# Nanobody design against a DUF2087 protein

The target was the DUF2087 domain-containing protein from Lactobacillus amylovorus.

Target sequence: MNIDNFFKNGKLIVIPRKKKAKEELFHILASKFQYDKSYNEKEVNNILVKTYDDYALLRRYLVDTGYLKRDLYGKHYWRIKKSK

Starting nanobody, numbered sequentially along the chain: QVQLQESGGGLVQSGGSLRLSCAASRNILSLILIGWYRQAPGNQRELVASIDSEGSILYVDSVKGRFTISRDIAENTVYLQMNSLNPEDTAVYYCKGFEALYNSLFFYWGKGTQVTVSS

Predicted complex (target, then binder):
């Protein structure tokens, strides 16, 4: 219910402002990515755009929160394993 | 469609333990994430813990160190082990599954199981 109000028909309609709701959202979004796989930026964008039109914002949040890592020039992205 | 069925709720004294089970109608690895949520009277449902298909786990701060989410892939079941329960843990507990279809997100709720913690 917390996060459900931010979705309609499988699409995110607004990014939650509260820290706890954001953390839940970005764990869900990170779950769309496999560990031990390299993604280029277009592939990352294609995965995210189906959820939210401003995919670059989601991509930035995923990198800033440490769910994704990218190389210096943004050519490669990886999902980061967090402590169990 | 995915069907989720919770079990294991009940009445327990403060300090006690319960283990909740969420049985899925199909392979739990086909869901990108499964979580436990709870709803106390007069409140909205809130996240408790979640586990994704790659094994990534998230706990909310109020349950860290007391609750453990786990799964048995062969049994298509996700568990929530709840230790050191207190009356503030009293709620209906729901299992929720997330599915990605063409990268759109869909979710499914179980019917819920009541947990009551007495003083």
């Amino acid at each position: 219910m917390n996060i459900d109000n931010f979705f309609k028909n499988g699409k995110l309609i607004v990014i939650p402002r509260k820290k706890k709701a954001k953390e839940e959202l970005f764990h869900i979004l990170a779950s769309k990515f496999q560990y031990d796989k390299s993604y280029n930026e277009k592939e990352v964008n294609n995965i995210l755009v189906k959820t939210y039109d401003d995919y670059a914002l989601l991509r930035r949040y995923l990198v800033d929160t440490g769910y994704l890592k990218r190389d210096l020039y943004g050519k490669h992205y990886w999902r980061i394993k967090k402590s169990k | 469609q995915v069907q989720l069925q919770e079990s294991g709720g009940g009445l327990v004294q403060s300090g006690g333990s319960l283990r909740l089970s969420c049985a899925a109608s199909r392979n739990i690895l086909s869901l990108i994430l499964i979580g436990w949520y709870r709803q106390a009277p007069g409140n909205q449902r809130e996240l408790v813990a979640s586990i994704d298909s790659e094994g990534s786990i998230l706990y909310v701060d109020s349950v860290k160190g007391r609750f453990t989410i786990s799964r048995d892939i062969a049994e298509n079941t996700v568990y929530l082990q709840m230790n050191s329960l207190n009356p503030e843990d009293t709620a209906v507990y729901y299992c929720k599954g997330f599915e990605a279809l063409y990268n759109s997100l869909f979710f499914y709720w179980g019917k819920g199981t009541q947990v009551t913690v007495s003083s």

All structures and binding effects described here were computed, and none was measured.

## CDR2 and the patch around target R79

The first step, D52→Q in CDR2, lowered predicted affinity sharply. In the starting design, which served as the parent, D52 formed a salt bridge with target R79 and both touched and hydrogen-bonded to target S31. Glutamine is longer and uncharged, so it cannot form that salt bridge. The variant could not be placed reliably on the target, which left charge and length as possible causes.

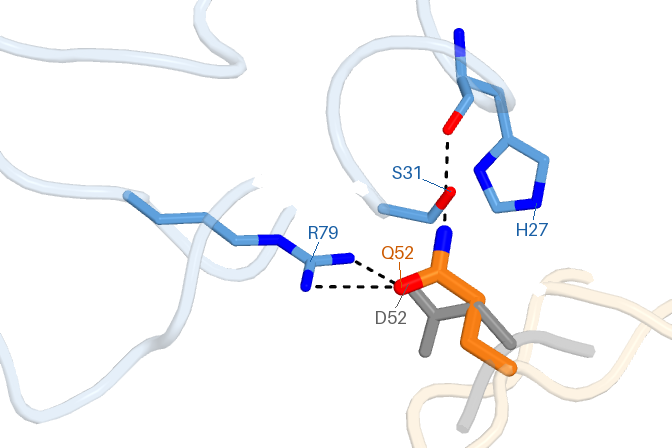
D52→Q near target H27, S31 and R79, with the old side chain in gray, the new one in orange and target residues in blue. Dashes in these pictures mark polar contacts in a single prediction; some don't hold up in repeat predictions, and the text doesn't count them.

With D52→Y, predicted affinity again fell steeply. A bulky, neutral ring replaced the small carboxylate beside target S31 and R79, and the model found no convincing binding mode. The site probably suited a compact acid, and D52 stayed.

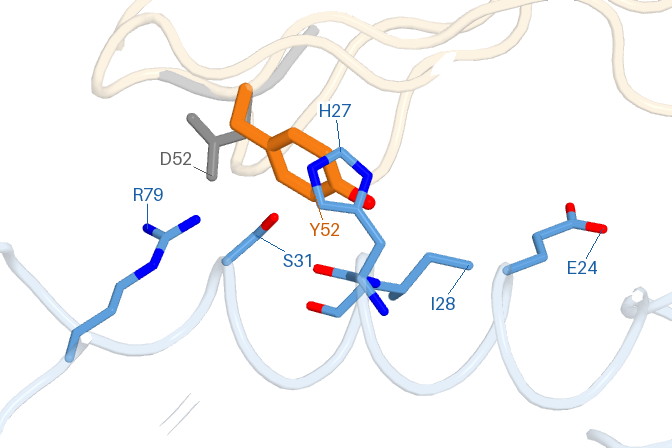
D52→Y, overlaid on the parent's pose, with target E24, H27, I28, S31 and R79.

Predicted affinity rose with E54→Y + A100→E + F107→Y. In CDR2, E54 had rested on target Q34 and Y35, and the broader tyrosine also reached target F33. In CDR3, A100 had only grazed target K32, whereas glutamate formed a salt bridge with it. Y107 lay against target D4 as the phenylalanine had.

Elsewhere, binder Y37 gained contact with target N2, and binder N103 gained a backbone hydrogen bond to target K11. Target S31 lost its packing with binder I32 and its hydrogen bond with binder D52. The wider aromatic contact and the new charge pair were both plausible contributors, but no swap was tested alone. This variant became the parent.

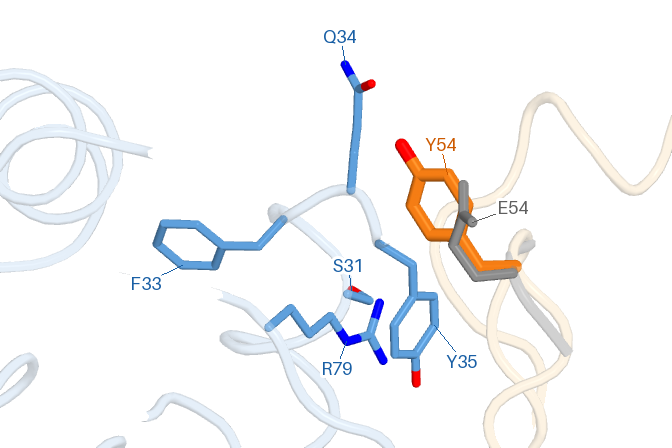
E54→Y with target S31, F33, Q34, Y35 and R79.

## CDR3 and its neighbours

S104→N in CDR3 left predicted affinity essentially unchanged. Asparagine kept the serine's contact with target G10 and added a hydrogen bond to target K11. Further away, binder Q44 hydrogen-bonded to the backbone of target M1, binder K96 paired with target E24, and binder W109 settled against target D4. These additions did not explain the flat result, and the parent kept S104.

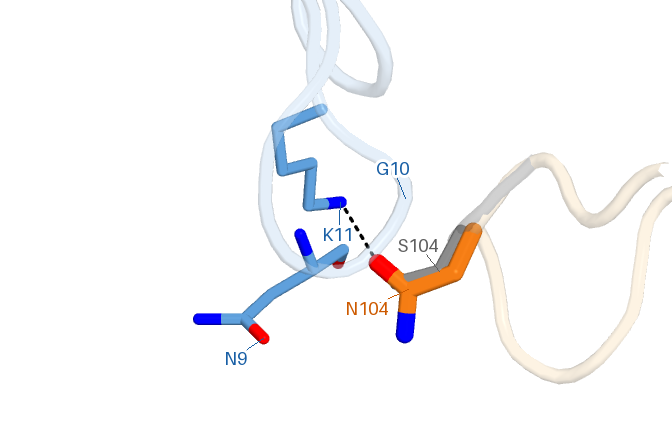
S104→N beside target N9, G10 and K11.

One position earlier, N103→L reduced predicted affinity. Both side chains leaned on target K50, but the backbone hydrogen bond to target K11 disappeared with leucine. Asparagine may have supported the loop shape needed for that bond, and a polar group probably suited these lysine neighbours better. The swap was dropped.

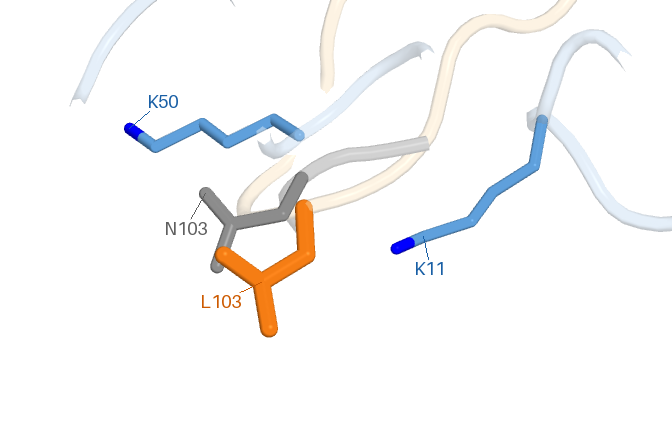
N103→L with target K11 and K50.

S56→V + F98→L + Y107→N brought a large fall in predicted affinity. In the parent's CDR2, S56 hydrogen-bonded to target H27 and R79, including a backbone bond to H27. Valine, which has no hydroxyl, lost these bonds and touched target Y35 instead. In CDR3, L98 still met target I28 but with a smaller side chain, and N107 traded ring packing on target D4 for a hydrogen bond.

Binder Y37 also lost contact with target N2, as did binder Y54 with target F33. The broken polar network at position 56 was a likely cost, though it could not be separated from the removal of the aromatic rings. None of these swaps was kept.

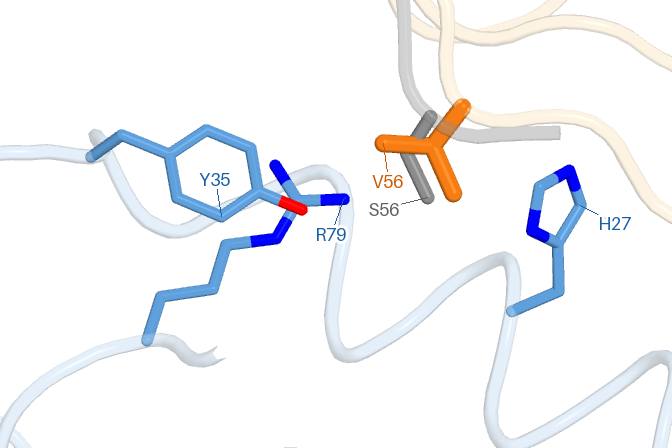
S56→V among target H27, Y35 and R79.

## CDR1 and CDR2 along the target's H27 helix

The CDR1 swap I32→L raised predicted affinity. Isoleucine had only brushed target I28 and S31, while leucine lay against target K32. Moving the branch further from the backbone probably helped the side chain reach the hydrocarbon stretch of that lysine. A salt bridge also appeared between framework E46 and target K20. L32 was carried into the new parent.

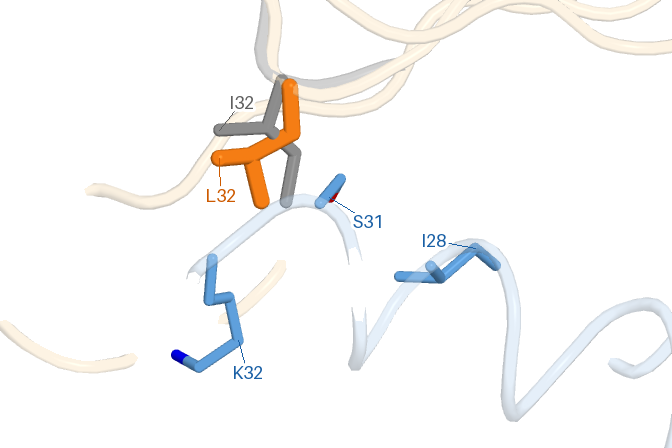
I32→L with target I28, S31 and K32.

Predicted affinity dropped heavily for L33→P + K96→L + F98→I. In the parent, L33 in CDR1 covered target H27 and I28, while in CDR3 K96 formed a salt bridge with target D4 and F98 sat on target I28. Proline restricts the backbone, leucine removes the charge, and isoleucine offers less surface than a ring. Any of these could have mattered, and the variant gave no dependable complex to inspect. The parent stood.

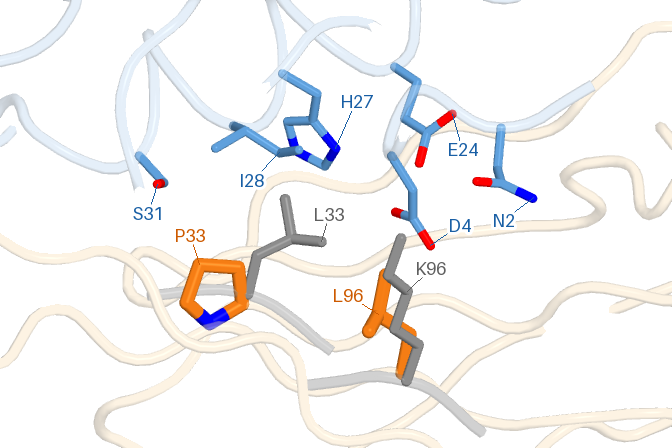
L33→P + K96→L, overlaid on the parent's pose, with target N2, D4, E24, H27, I28 and S31.

L32→H + L33→I + D52→E also sent predicted affinity far below the parent's. H32 kept the contact with target K32 and added a hydrogen bond to target S31, and I33 still covered target H27 and I28. E52 retained the packing on target S31 and the salt bridge with target R79, and now touched target H27. Binder Y54 also reached target S31.

The clear loss was the hydrogen bond from binder S56 to target R79. The longer acid may have disturbed that arrangement, but this step alone could not assign the cause. The variant was set aside.

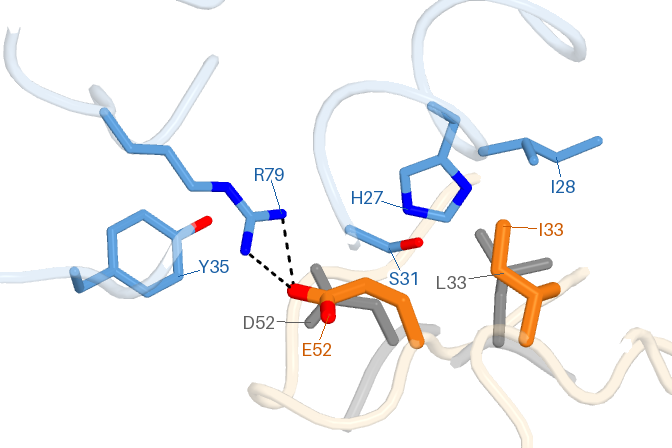
D52→E + L33→I with target H27, I28, S31, Y35 and R79.

When S50→A was tried in CDR2, predicted affinity fell. The serine had hydrogen-bonded to target H27, and alanine made only faint contact there. Since the swap removed just a hydroxyl, that bond was probably useful, and S50 was retained.

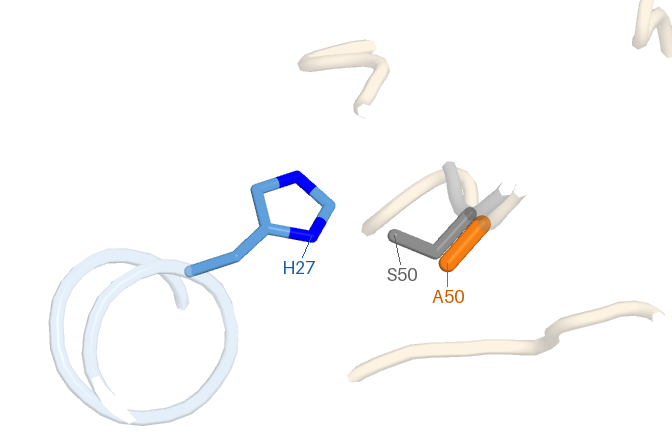
S50→A beside target H27.

L33→N caused a steep decline in predicted affinity. Asparagine still touched target I28, but it replaced the leucine's packing on target H27 with a hydrogen bond. Binder L32 lost target K32, binder E46 lost its salt bridge with target K20, and binder S56 lost its bond to target R79. The spread of these losses suggested that the hydrophobic leucine helped seat the nanobody on the helix, so it stayed.

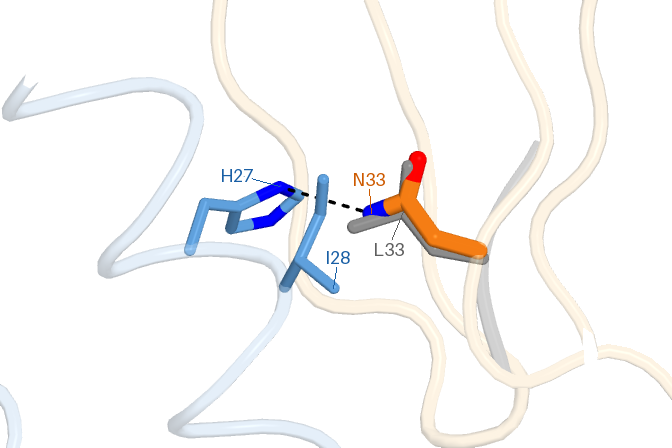
L33→N with target H27 and I28.

For L32→G + S56→H + Y107→D, predicted affinity fell a long way. Glycine removed the side chain that had rested on target K32. Histidine put a ring where a small serine had bonded to target H27 and R79, and aspartate brought a negative charge to the position facing target D4. Lost packing, crowding and repulsion were all possible, but the binding mode was too uncertain to tell them apart. The parent was unchanged.

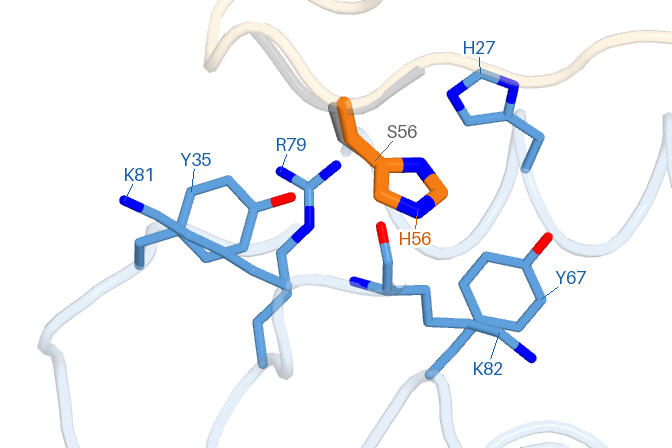
S56→H near target H27, Y35, Y67 and R79.

On its own, D52→E was enough to lower predicted affinity greatly. Glutamate again kept the contacts with target S31 and R79 and reached target H27. The S56 bond to target R79 vanished once more, along with the salt bridge between binder E46 and target K20.

Keeping the charge was therefore insufficient, and this swap could have accounted for much of the earlier loss with L32→H + L33→I + D52→E. Glutamine, tyrosine and glutamate all extend further than aspartate, which pointed to a tight limit on length. D52 remained.

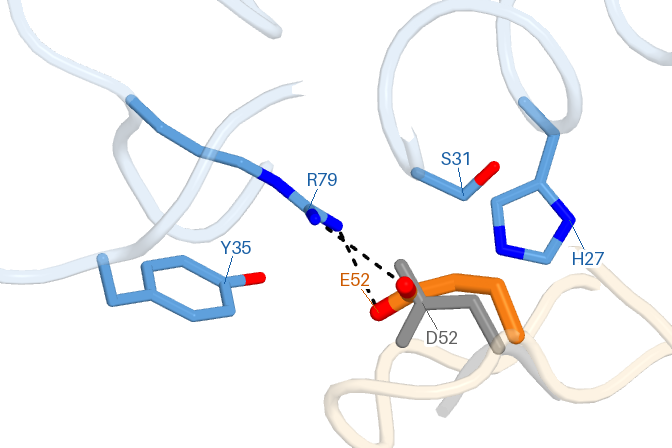
D52→E with target H27, S31, Y35 and R79.

## CDR3 against the target's N-terminal segment

L33→F + S104→F + L105→P produced a severe drop in predicted affinity. In the parent, L105 packed against target F7 and I28 and shared a backbone-to-backbone hydrogen bond with target G10. Proline lacks an amide hydrogen and could have disrupted that pairing. The phenylalanines added bulk where L33 had met target H27 and I28 and where S104 had met target G10. With no trustworthy complex, the cause stayed unresolved, and the swaps were discarded.

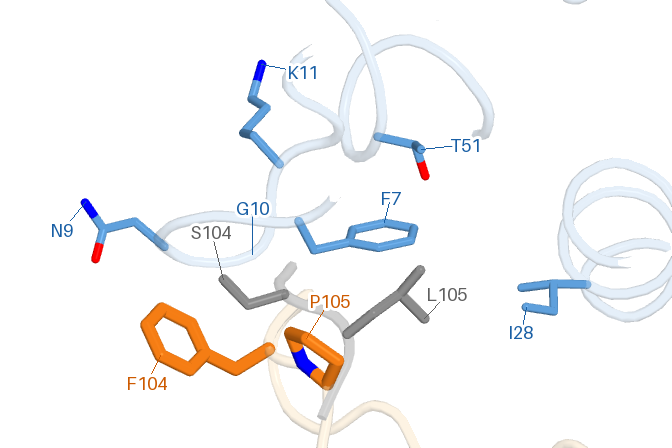
L105→P + S104→F with target F7, N9, G10, K11, I28 and T51.

Predicted affinity held about level with S104→A. Alanine touched target G10 just as serine had. Together with the asparagine result, this suggested that the hydroxyl contributed little and that modest side chains were interchangeable here. The parent kept its serine.

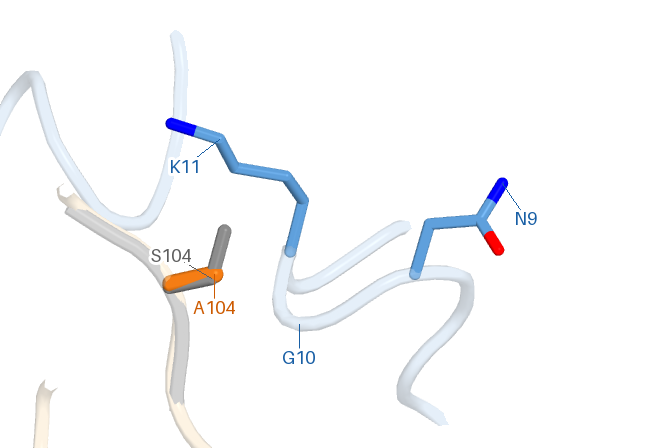
S104→A beside target N9, G10 and K11.

With F98→W in CDR3, predicted affinity rose. Phenylalanine had packed on target I28, and tryptophan kept that contact while extending to target I3 and F7. The larger ring system probably filled more of the hydrophobic patch between the helix and the N-terminal segment. The swap was kept.

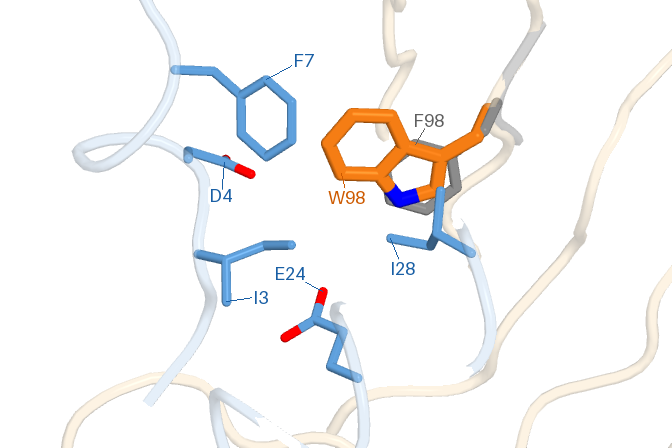
F98→W with target I3, D4, F7, E24 and I28.

## What the target wants from a binder

The best design carried I32→L + E54→Y + F98→W + A100→E + F107→Y. Its predicted affinity was far above that of the starting nanobody, and its interface was modelled with confidence. In this model, binder L32 rested on target S31 rather than K32.

Final sequence: QVQLQESGGGLVQSGGSLRLSCAASRNILSLLLIGWYRQAPGNQRELVASIDSYGSILYVDSVKGRFTISRDIAENTVYLQMNSLNPEDTAVYYCKGWEELYNSLFYYWGKGTQVTVSS

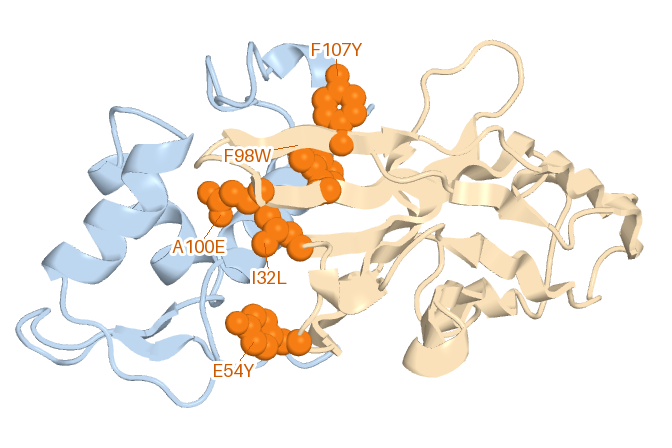
The final complex, with the target in pale blue, the binder in pale orange and side chains that differ from the start as orange spheres.

The predictions favored hydrophobic cover along the target's helix, with leucines at binder positions 32 and 33 and a tryptophan at 98 spanning target I3, F7 and I28. Around target H27 and R79, they favored short polar side chains: binder S50, D52 and probably S56. Binder Y54 on target F33 to Y35, E100 opposite target K32 and Y107 against target D4 were favored as a group.

In CDR3, the predictions preferred asparagine to leucine at 103, while 104 tolerated serine, alanine or asparagine. The final model also had binder L105 paired with the backbone of target G10, K96 bridging target D4 and E24, and framework Y37, R45, L47 and W109 along the target's N-terminus and E24, though none of these was tested alone.

The clearest things to avoid were a side chain longer than aspartate at 52, the polar asparagine at 33 and loss of the hydroxyl at 50. Prolines at 33 or 105, smaller residues at 98 and an acid at 107 appeared only in poorly ranked combinations, so the evidence against them was weaker. An added hydrogen bond did not reliably raise predicted affinity, especially where it replaced existing packing.